# Designing a minibinder for a Brevundimonas tail terminator

The target is a tail terminator protein from Brevundimonas. Its binding site is a largely nonpolar face of strands, bordered by loops carrying prolines and charged side chains.

Target sequence: MTEIRDDIATTLAETVGNALNMTAAINEPEPTRWEETAGDTWAPQNPPLIFRSLCVQDEGAPDRLSFVRGSVSDPTEELEVTLIVAFAVQVQPGLHYDTTAVRKMRRLIRKDAVAAIVAAIERDRTLGLSVEVYAEIDPPAYADDVLFPNALPCATALIPVRVLYTGANAAS

The binder has 68 residues and meets the site with two helices.

Starting sequence: SRAEELEQQIEFLREQLDRLEELIEEAEERAEAGENPRKNRYLAVFYQFLYKLFQKNIGQLEEELEAA

Predicted structure:
């Protein structure tokens, strides 16, 4: 049997990547510059972007056993893994930018990206896997004003996704 | 100049790395202390994502600067 946890991470990355027309990395973020993306039609009046990144990251905790069903000789385990969908876009690289316009742009980009990711997961909570898989979305968090001085030109988002599944325990 | 722009971008990102190190440590301490432990563990993972991302951006910019 294939390790279902790896399939969950892979399929979640594909789901959120398709939602944003981006390639989502797994655990190791990869920056992609906007000017290198052929299909990007982002409005030309916005400042040039330096990078963007979408990543699915393991929380680092072992799978949690939710409960066991069946018999002692043929048990079935219900497990849960939490994966973090992390998004970051730098919207202004230079020293000369309008902080009000940057904050407005961060808010719009962040809201649109989060809405698209959430909608894609809600459209198919099995993540295209088996009916034994179910994704729950925890409330998104936004950390760009807390992480950096008020003038930082980055839009960021954190979306926790708890995925329930049936099967063998994942390796710790 | 291009070299000056690259150096400014690298300096900016290095300043963010310093702040991220502090934020990671703070989030982990709060989680261990029982202050909103799930939220702070998620934040620590998120800050680590940003840290790794900015390190890779710096590496790319340093390569461009050396080739210039």
């Amino acid at each position: 049997m294939t390790e279902i946890r790896d399939d969950i991470a892979t399929t979640l990355a594909e789901t959120v990547g398709n939602a944003l027309n981006m390639t989502a990395a797994i655990n190791e973020p990869e920056p992609t510059r906007w000017e290198e993306t052929a299909g990007d039609t982002w409005a030309p009046q916005n400042p040039p972007l330096i990078f963007r990144s979408l990543c699915v990251q393991d929380e680092g905790a072992p799978d949690r056993l939710s409960f066991v069903r069946g018999s002692v000789s043929d048990p079935t385990e219900e497990l849960e893994v939490t994966l973090i969908v992390a998004f970051a876009v730098q919207v202004q690289p230079g020293l000369h930018y309008d902080t009000t316009a940057v904050r407005k742009m961060r808010r719009l980009i962040r809201k649109d990206a989060v809405a698209a990711i959430v909608a894609a997961i809600e459209r198919d909570r099995t993540l295209g896997l088996s009916v034994e898989v179910y994704a729950e979305i925890d409330p998104p968090a936004y950390a760009d004003d807390v992480l950096f001085p008020n003038a930082l030109p980055c839009a960021t988002a954190l979306i926790p996704v708890r995925v329930l599944y049936t099967g063998a325990n994942a390796a710790s | 100049s291009r070299a000056e722009e690259l150096e400014q971008q690298i300096e900016f990102l290095r300043e963010q790395l310093d702040r991220l190190e502090e934020l990671i440590e703070e989030a982990e301490e709060r989680a261990e202390a029982g202050e909103n432990p799930r939220k702070n563990r998620y934040l620590a993972v998120f800050y680590q994502f940003l840290y790794k991302l900015f390190q890779k951006n710096i590496g790319q910019l340093e390569e461009e600067l050396e080739a210039a």

All structures and binding changes here are predictions, not measurements. Each mutant is built on, and compared with, the working design, meaning the best so far. Substitutions are always in the binder.

## Along the second helix

Q: If V45K were made, would binding to the target suffer?

A: Yes, predicted binding suffers. Binder Val45 rests against target Gln57, Glu59 and Ile84, whereas lysine only grazes them and forms no salt bridge with Glu59. Compact valine probably fits this spot better.

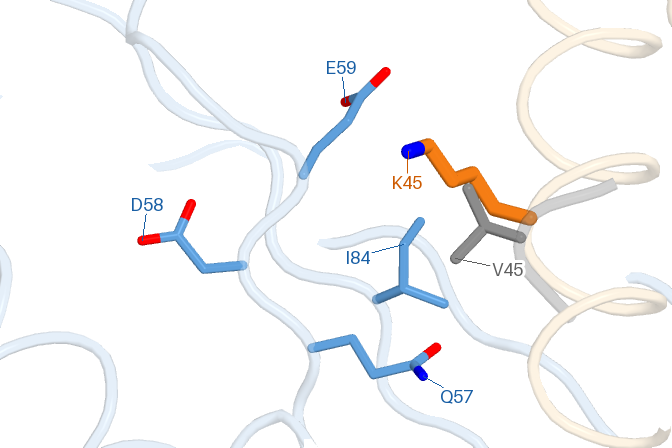
V45K near target Gln57, Glu59 and Ile84, with the old side chain gray, the new one orange and target residues blue. Throughout, dashed lines are the polar contacts of just the one model drawn; the text counts only contacts that most of the models share.

Q: Would you expect N57E to help this binder engage the target?

A: Yes, it is predicted to help. Binder Asn57 touches target Pro31 and Phe51. Glutamate keeps the Phe51 contact and forms a salt bridge with target Arg33, a likely source of the gain. N57E joins the working design.

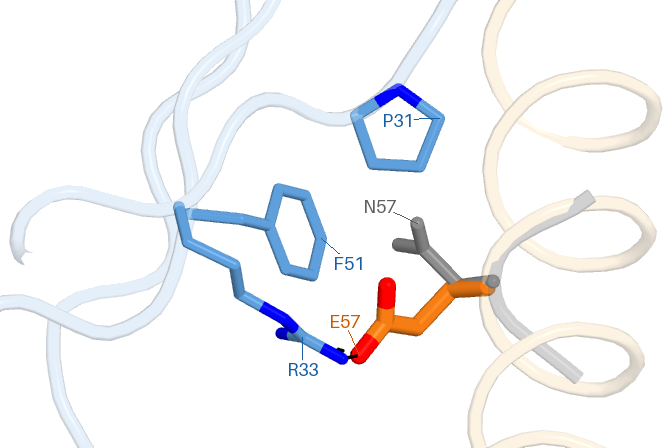
N57E beside target Pro31, Arg33 and Phe51.

Q: Does F49W confer improved recognition of the target?

A: No, modelled recognition worsens. Binder Phe49 sits among target Pro29, Cys55, Ala86, Phe87 and Ala88. Tryptophan adds target Ser53 and Gln57, but binder residues 12, 52 and 54 each lose a contact. The larger ring may shift its neighbours.

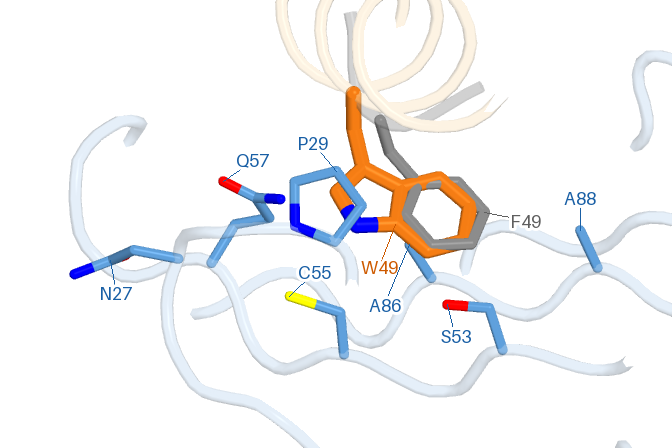
F49W among target Pro29, Ser53, Cys55 and Ala86.

Q: Which tag fits the Y42L and V45Q mutant: better, worse or tie?

A: Worse, by a wide predicted margin. Binder Tyr42 covers target Thr82, Ile84, Leu158 and Pro160, while leucine reaches only the last two. Binder Gln45 merely brushes valine's former partners. Either loss of packing could be responsible.

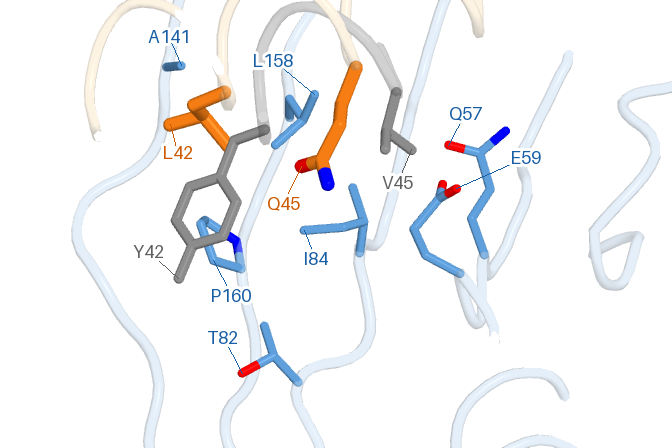
Y42L and V45Q near target Gln57, Ile84, Leu158 and Pro160.

Q: May I ask whether K52E with F54Y reduces the binder's hold on the target?

A: Yes, the predicted hold is greatly reduced. Binder Lys52 pairs with target Glu28 and hydrogen-bonds to the backbone of target Asn27. Glutamate loses both links and brings negative charge to an acidic loop. Binder residue 54 also trades target Phe51 and Cys154 for Leu152, so the blame cannot be assigned.

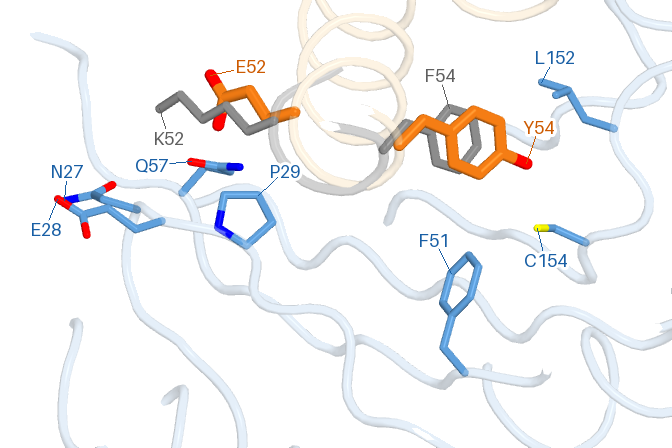
K52E and F54Y near target Asn27, Glu28, Phe51 and Leu152.

Q: If F12M and K52R were made, would binding suffer?

A: Yes, computed binding suffers. On the first helix, binder Phe12 touches target Gly94, Leu95 and Pro153, while methionine meets only Leu152. Binder Arg52 stays positive yet loses the links to target Asn27 and Glu28, suggesting that charge alone does not secure them.

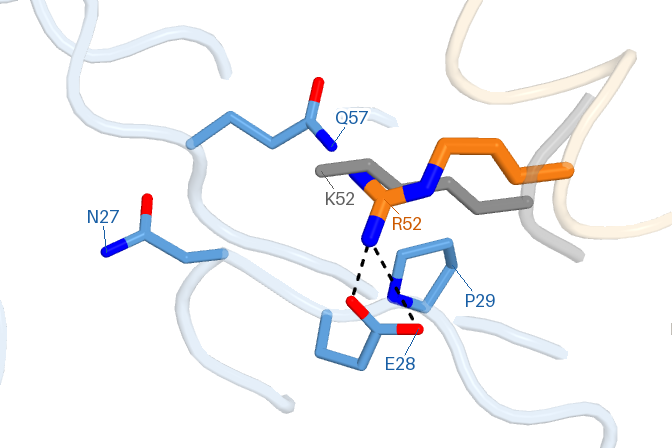
K52R beside target Asn27, Glu28 and Pro29.

## The strand face and its neighbouring loops

Q: Would you expect F49D to help engagement?

A: No, it is predicted to hinder engagement severely. The mutant cannot be placed reliably on the target, so its contacts are unknown. Burying a charge in the mostly nonpolar pocket that holds binder Phe49 is probably costly.

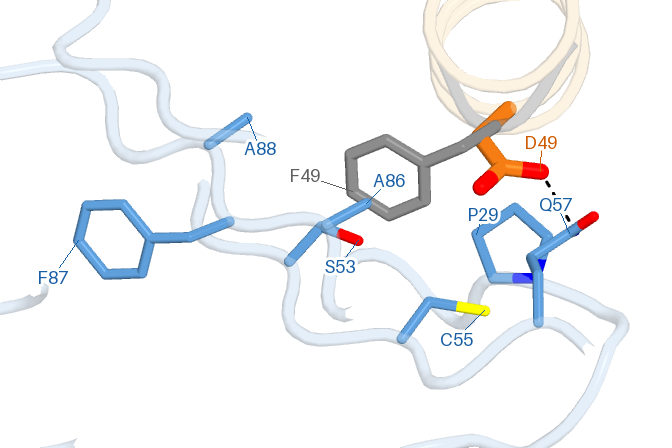
F49D with target Pro29, Cys55, Ala86 and Ala88.

Q: Do Y42K and F49T together improve recognition?

A: No, predicted recognition is much worse. Binder Lys42 gains a salt bridge with target Asp138 but leaves Thr82 and Leu158. Binder Thr49 hydrogen-bonds to target Gln57 but leaves Cys55, Phe87 and Ala88. The new polar links apparently cannot offset the lost packing.

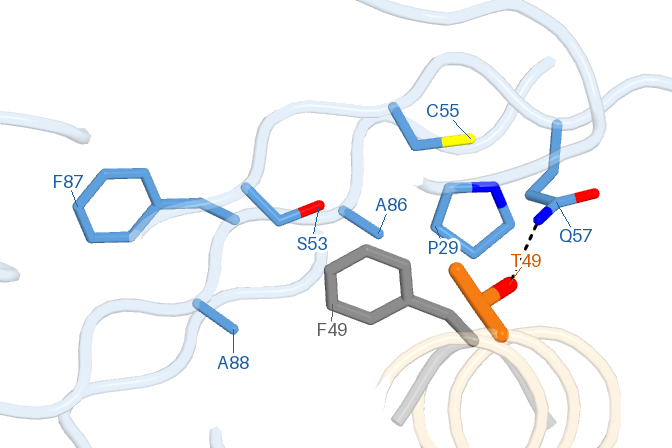
F49T near target Pro29, Cys55, Gln57 and Ala86.

Q: How would you tag F54I: better, worse or tie?

A: Worse, and the computed drop is large. Binder Phe54 lies against target Phe51 and Cys154, while isoleucine touches Leu152 instead. Being hydrophobic seems insufficient here without the ring's shape and reach.

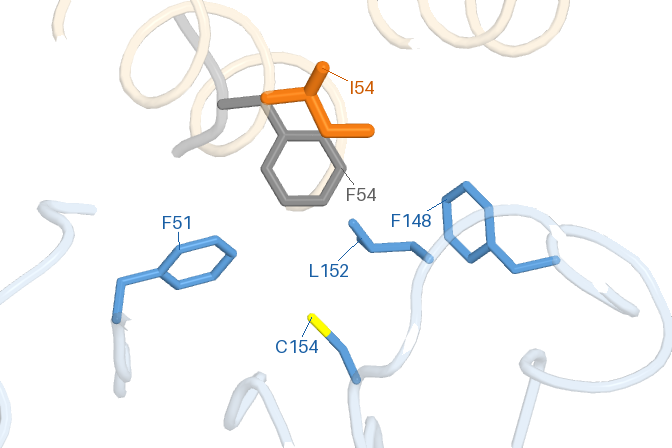
F54I near target Phe51, Leu152 and Cys154.

Q: Does K56T loosen the binder's hold?

A: Yes, the modelled hold weakens. Binder Lys56 forms salt bridges with target Glu28 and Glu30 and a hydrogen bond to the Pro29 backbone. Threonine retains only a contact with target Pro31, probably lacking the length and charge this acidic loop favors.

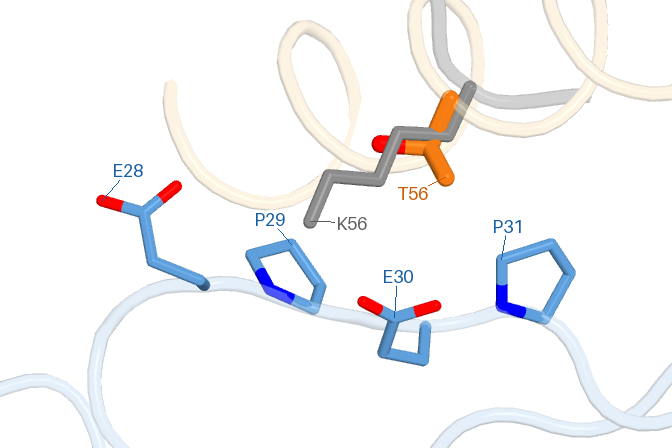
K56T beside target Glu28, Pro29, Glu30 and Pro31.

Q: If L23D and L53I were made, would binding suffer?

A: Yes, predicted binding suffers badly. Binder Leu23, on the first helix, leans on target Phe148, which aspartate hardly reaches. Binder Ile53 keeps leucine's target partners, Pro29, Pro31, Phe51 and Ser53. A charge beside a nonpolar patch is a plausible cause, but neither substitution is tested alone.

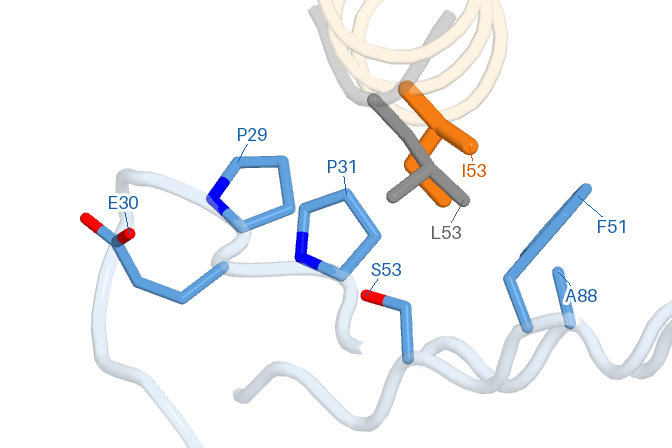
L53I among target Pro29, Pro31, Phe51 and Ser53.

## The Ile84 and Phe148 patches of the target

Q: Would you expect Y42Q to help the binder engage?

A: No, it is expected to hinder engagement. Binder Gln42 keeps target Ile84 and Pro160 and hydrogen-bonds to Glu59, but gives up Thr82 and Leu158. An added hydrogen bond does not guarantee a gain.

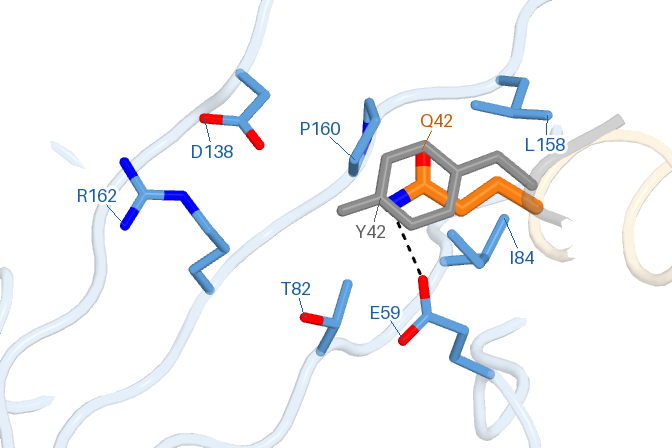
Y42Q near target Glu59, Thr82, Ile84 and Pro160.

Q: Do Q8A and R38K confer improved recognition?

A: No, predicted recognition is about the same, and neither is kept. Binder position 8 has no lasting target contact before or after. Binder Arg38 lies near the like charge of target Arg162, and lysine avoids that encounter without finding a steady partner.

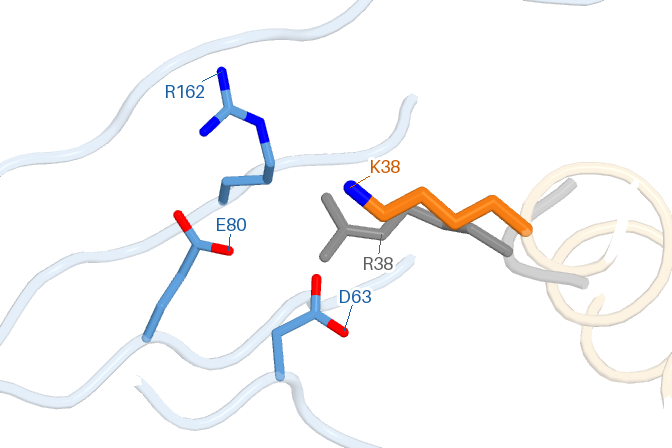
R38K near target Asp63, Glu80 and Arg162.

Q: Is the L50I mutant better, worse or a tie?

A: Much worse, in the prediction. Binder Leu50 lightly touches target Ala88, Leu147, Phe148 and Thr156. Isoleucine settles against Phe148, while binder Phe46 loses target Ala86 and binder Lys56 loses target Glu28. Branching next to the backbone may disturb how the helix sits.

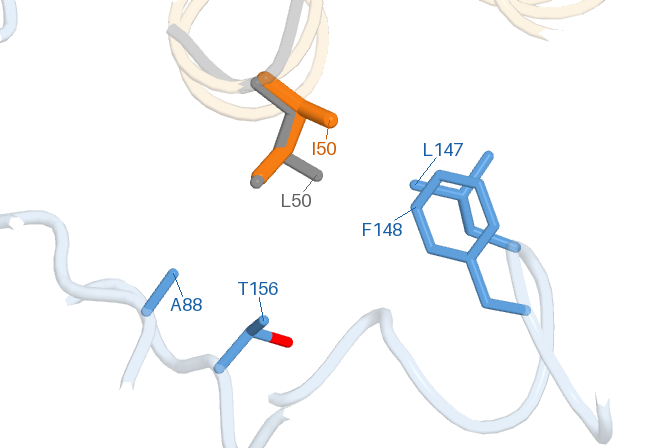
L50I among target Ala88, Leu147, Phe148 and Thr156.

Q: If you don't mind my asking, do L50V and F54Y reduce the hold?

A: Yes, the computed hold falls sharply. Binder Val50, branched like isoleucine, also meets target Phe148. Binder Tyr54 exchanges target Phe51 and Cys154 for Phe148 and Leu152. Both changes echo earlier losses, though their shares are unknown.

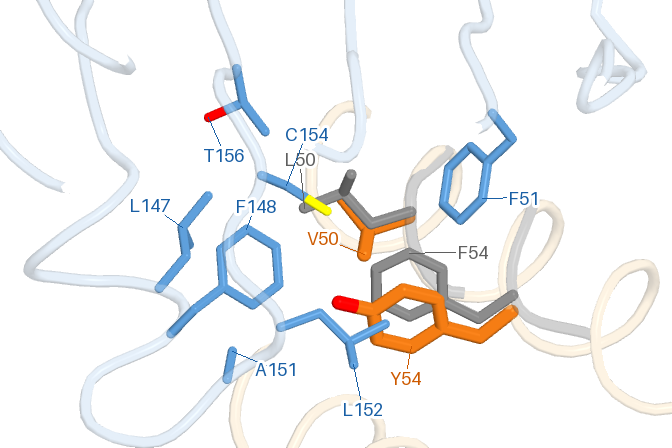
L50V and F54Y near target Phe51, Phe148, Leu152 and Cys154.

Q: If Y42F were made, would binding suffer?

A: Yes, modelled binding suffers greatly. Without its hydroxyl, the binder's ring keeps target Thr82, Ile84 and Pro160 but loses Leu158. Binder Phe46 and Lys52 also lose target Ala86 and Asn27, respectively. Tyrosine shows no hydrogen bond to the target, and these modest changes do not fully explain the drop.

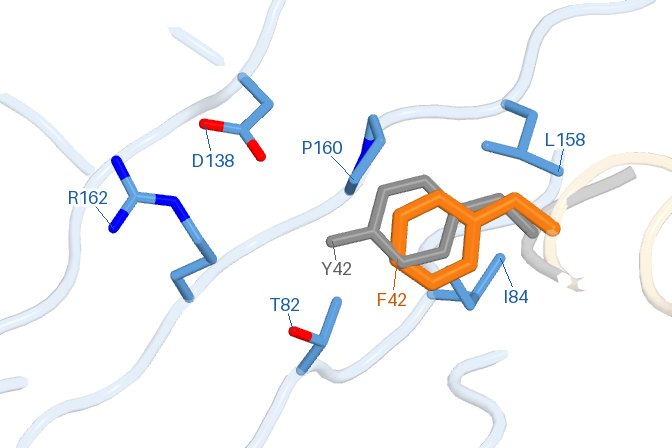
Y42F near target Thr82, Ile84, Leu158 and Pro160.

Q: Would you expect L43I with V45A to help engagement?

A: No, predicted engagement declines. Binder residue 43 loses its faint contact with target Leu158. Binder Ala45 no longer reaches target Ile84 and only skims Gln57 and Glu59. This fits a preference for valine without isolating it.

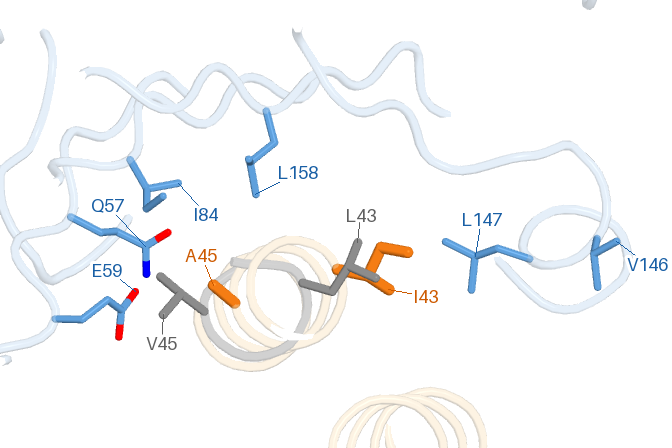
L43I and V45A near target Gln57, Glu59, Ile84 and Leu158.

Q: Do E5F and Y42N confer improved recognition?

A: Yes, predicted recognition improves, and both join the working design. Binder position 5 makes no steady target contact in either form, and binder Asn42 touches only target Ile84. Binder Glu64 gains a salt bridge with target Arg33, but that also appears in losing mutants. The contacts do not explain this gain, and neither substitution can be credited alone.

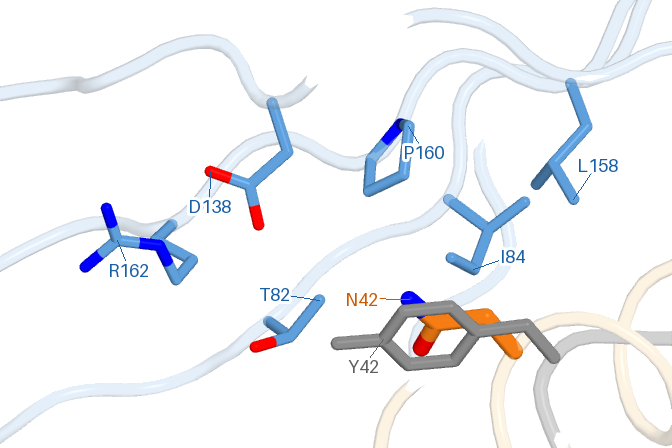
Y42N near target Thr82, Ile84, Leu158 and Pro160.

## The whole interface

The best design carries E5F, Y42N and N57E and is predicted to bind far better than the starting design.

Final sequence: SRAEFLEQQIEFLREQLDRLEELIEEAEERAEAGENPRKNRNLAVFYQFLYKLFQKEIGQLEEELEAA

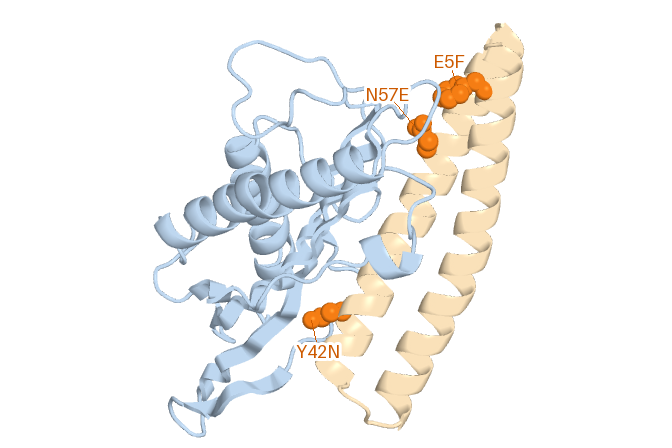
The final complex, with the target pale blue, the binder pale orange, and E5F, Y42N and N57E as orange spheres.

The predictions favor a nonpolar stripe along the binder's second helix: Val45 against target Ile84, Phe49 over target Ala86 and Ala88, leucine at 50, and Phe54 beside target Phe51. Binder Phe46 and Leu53 also pack broadly, and the first helix covers target Leu147 and Phe148, though no single substitution tests these.

Around that stripe, the predictions favor complementary charges: binder lysines at 52 and 56 near the target's acidic loop, and glutamate at 57 facing target Arg33. Binder position 42 follows no simple rule, since tyrosine beats glutamine and phenylalanine, yet asparagine with E5F does better still.

They disfavor lysine at binder position 45, a charge or larger ring at 49, branching near the backbone at 50 or 54, and a short, neutral side chain at 56.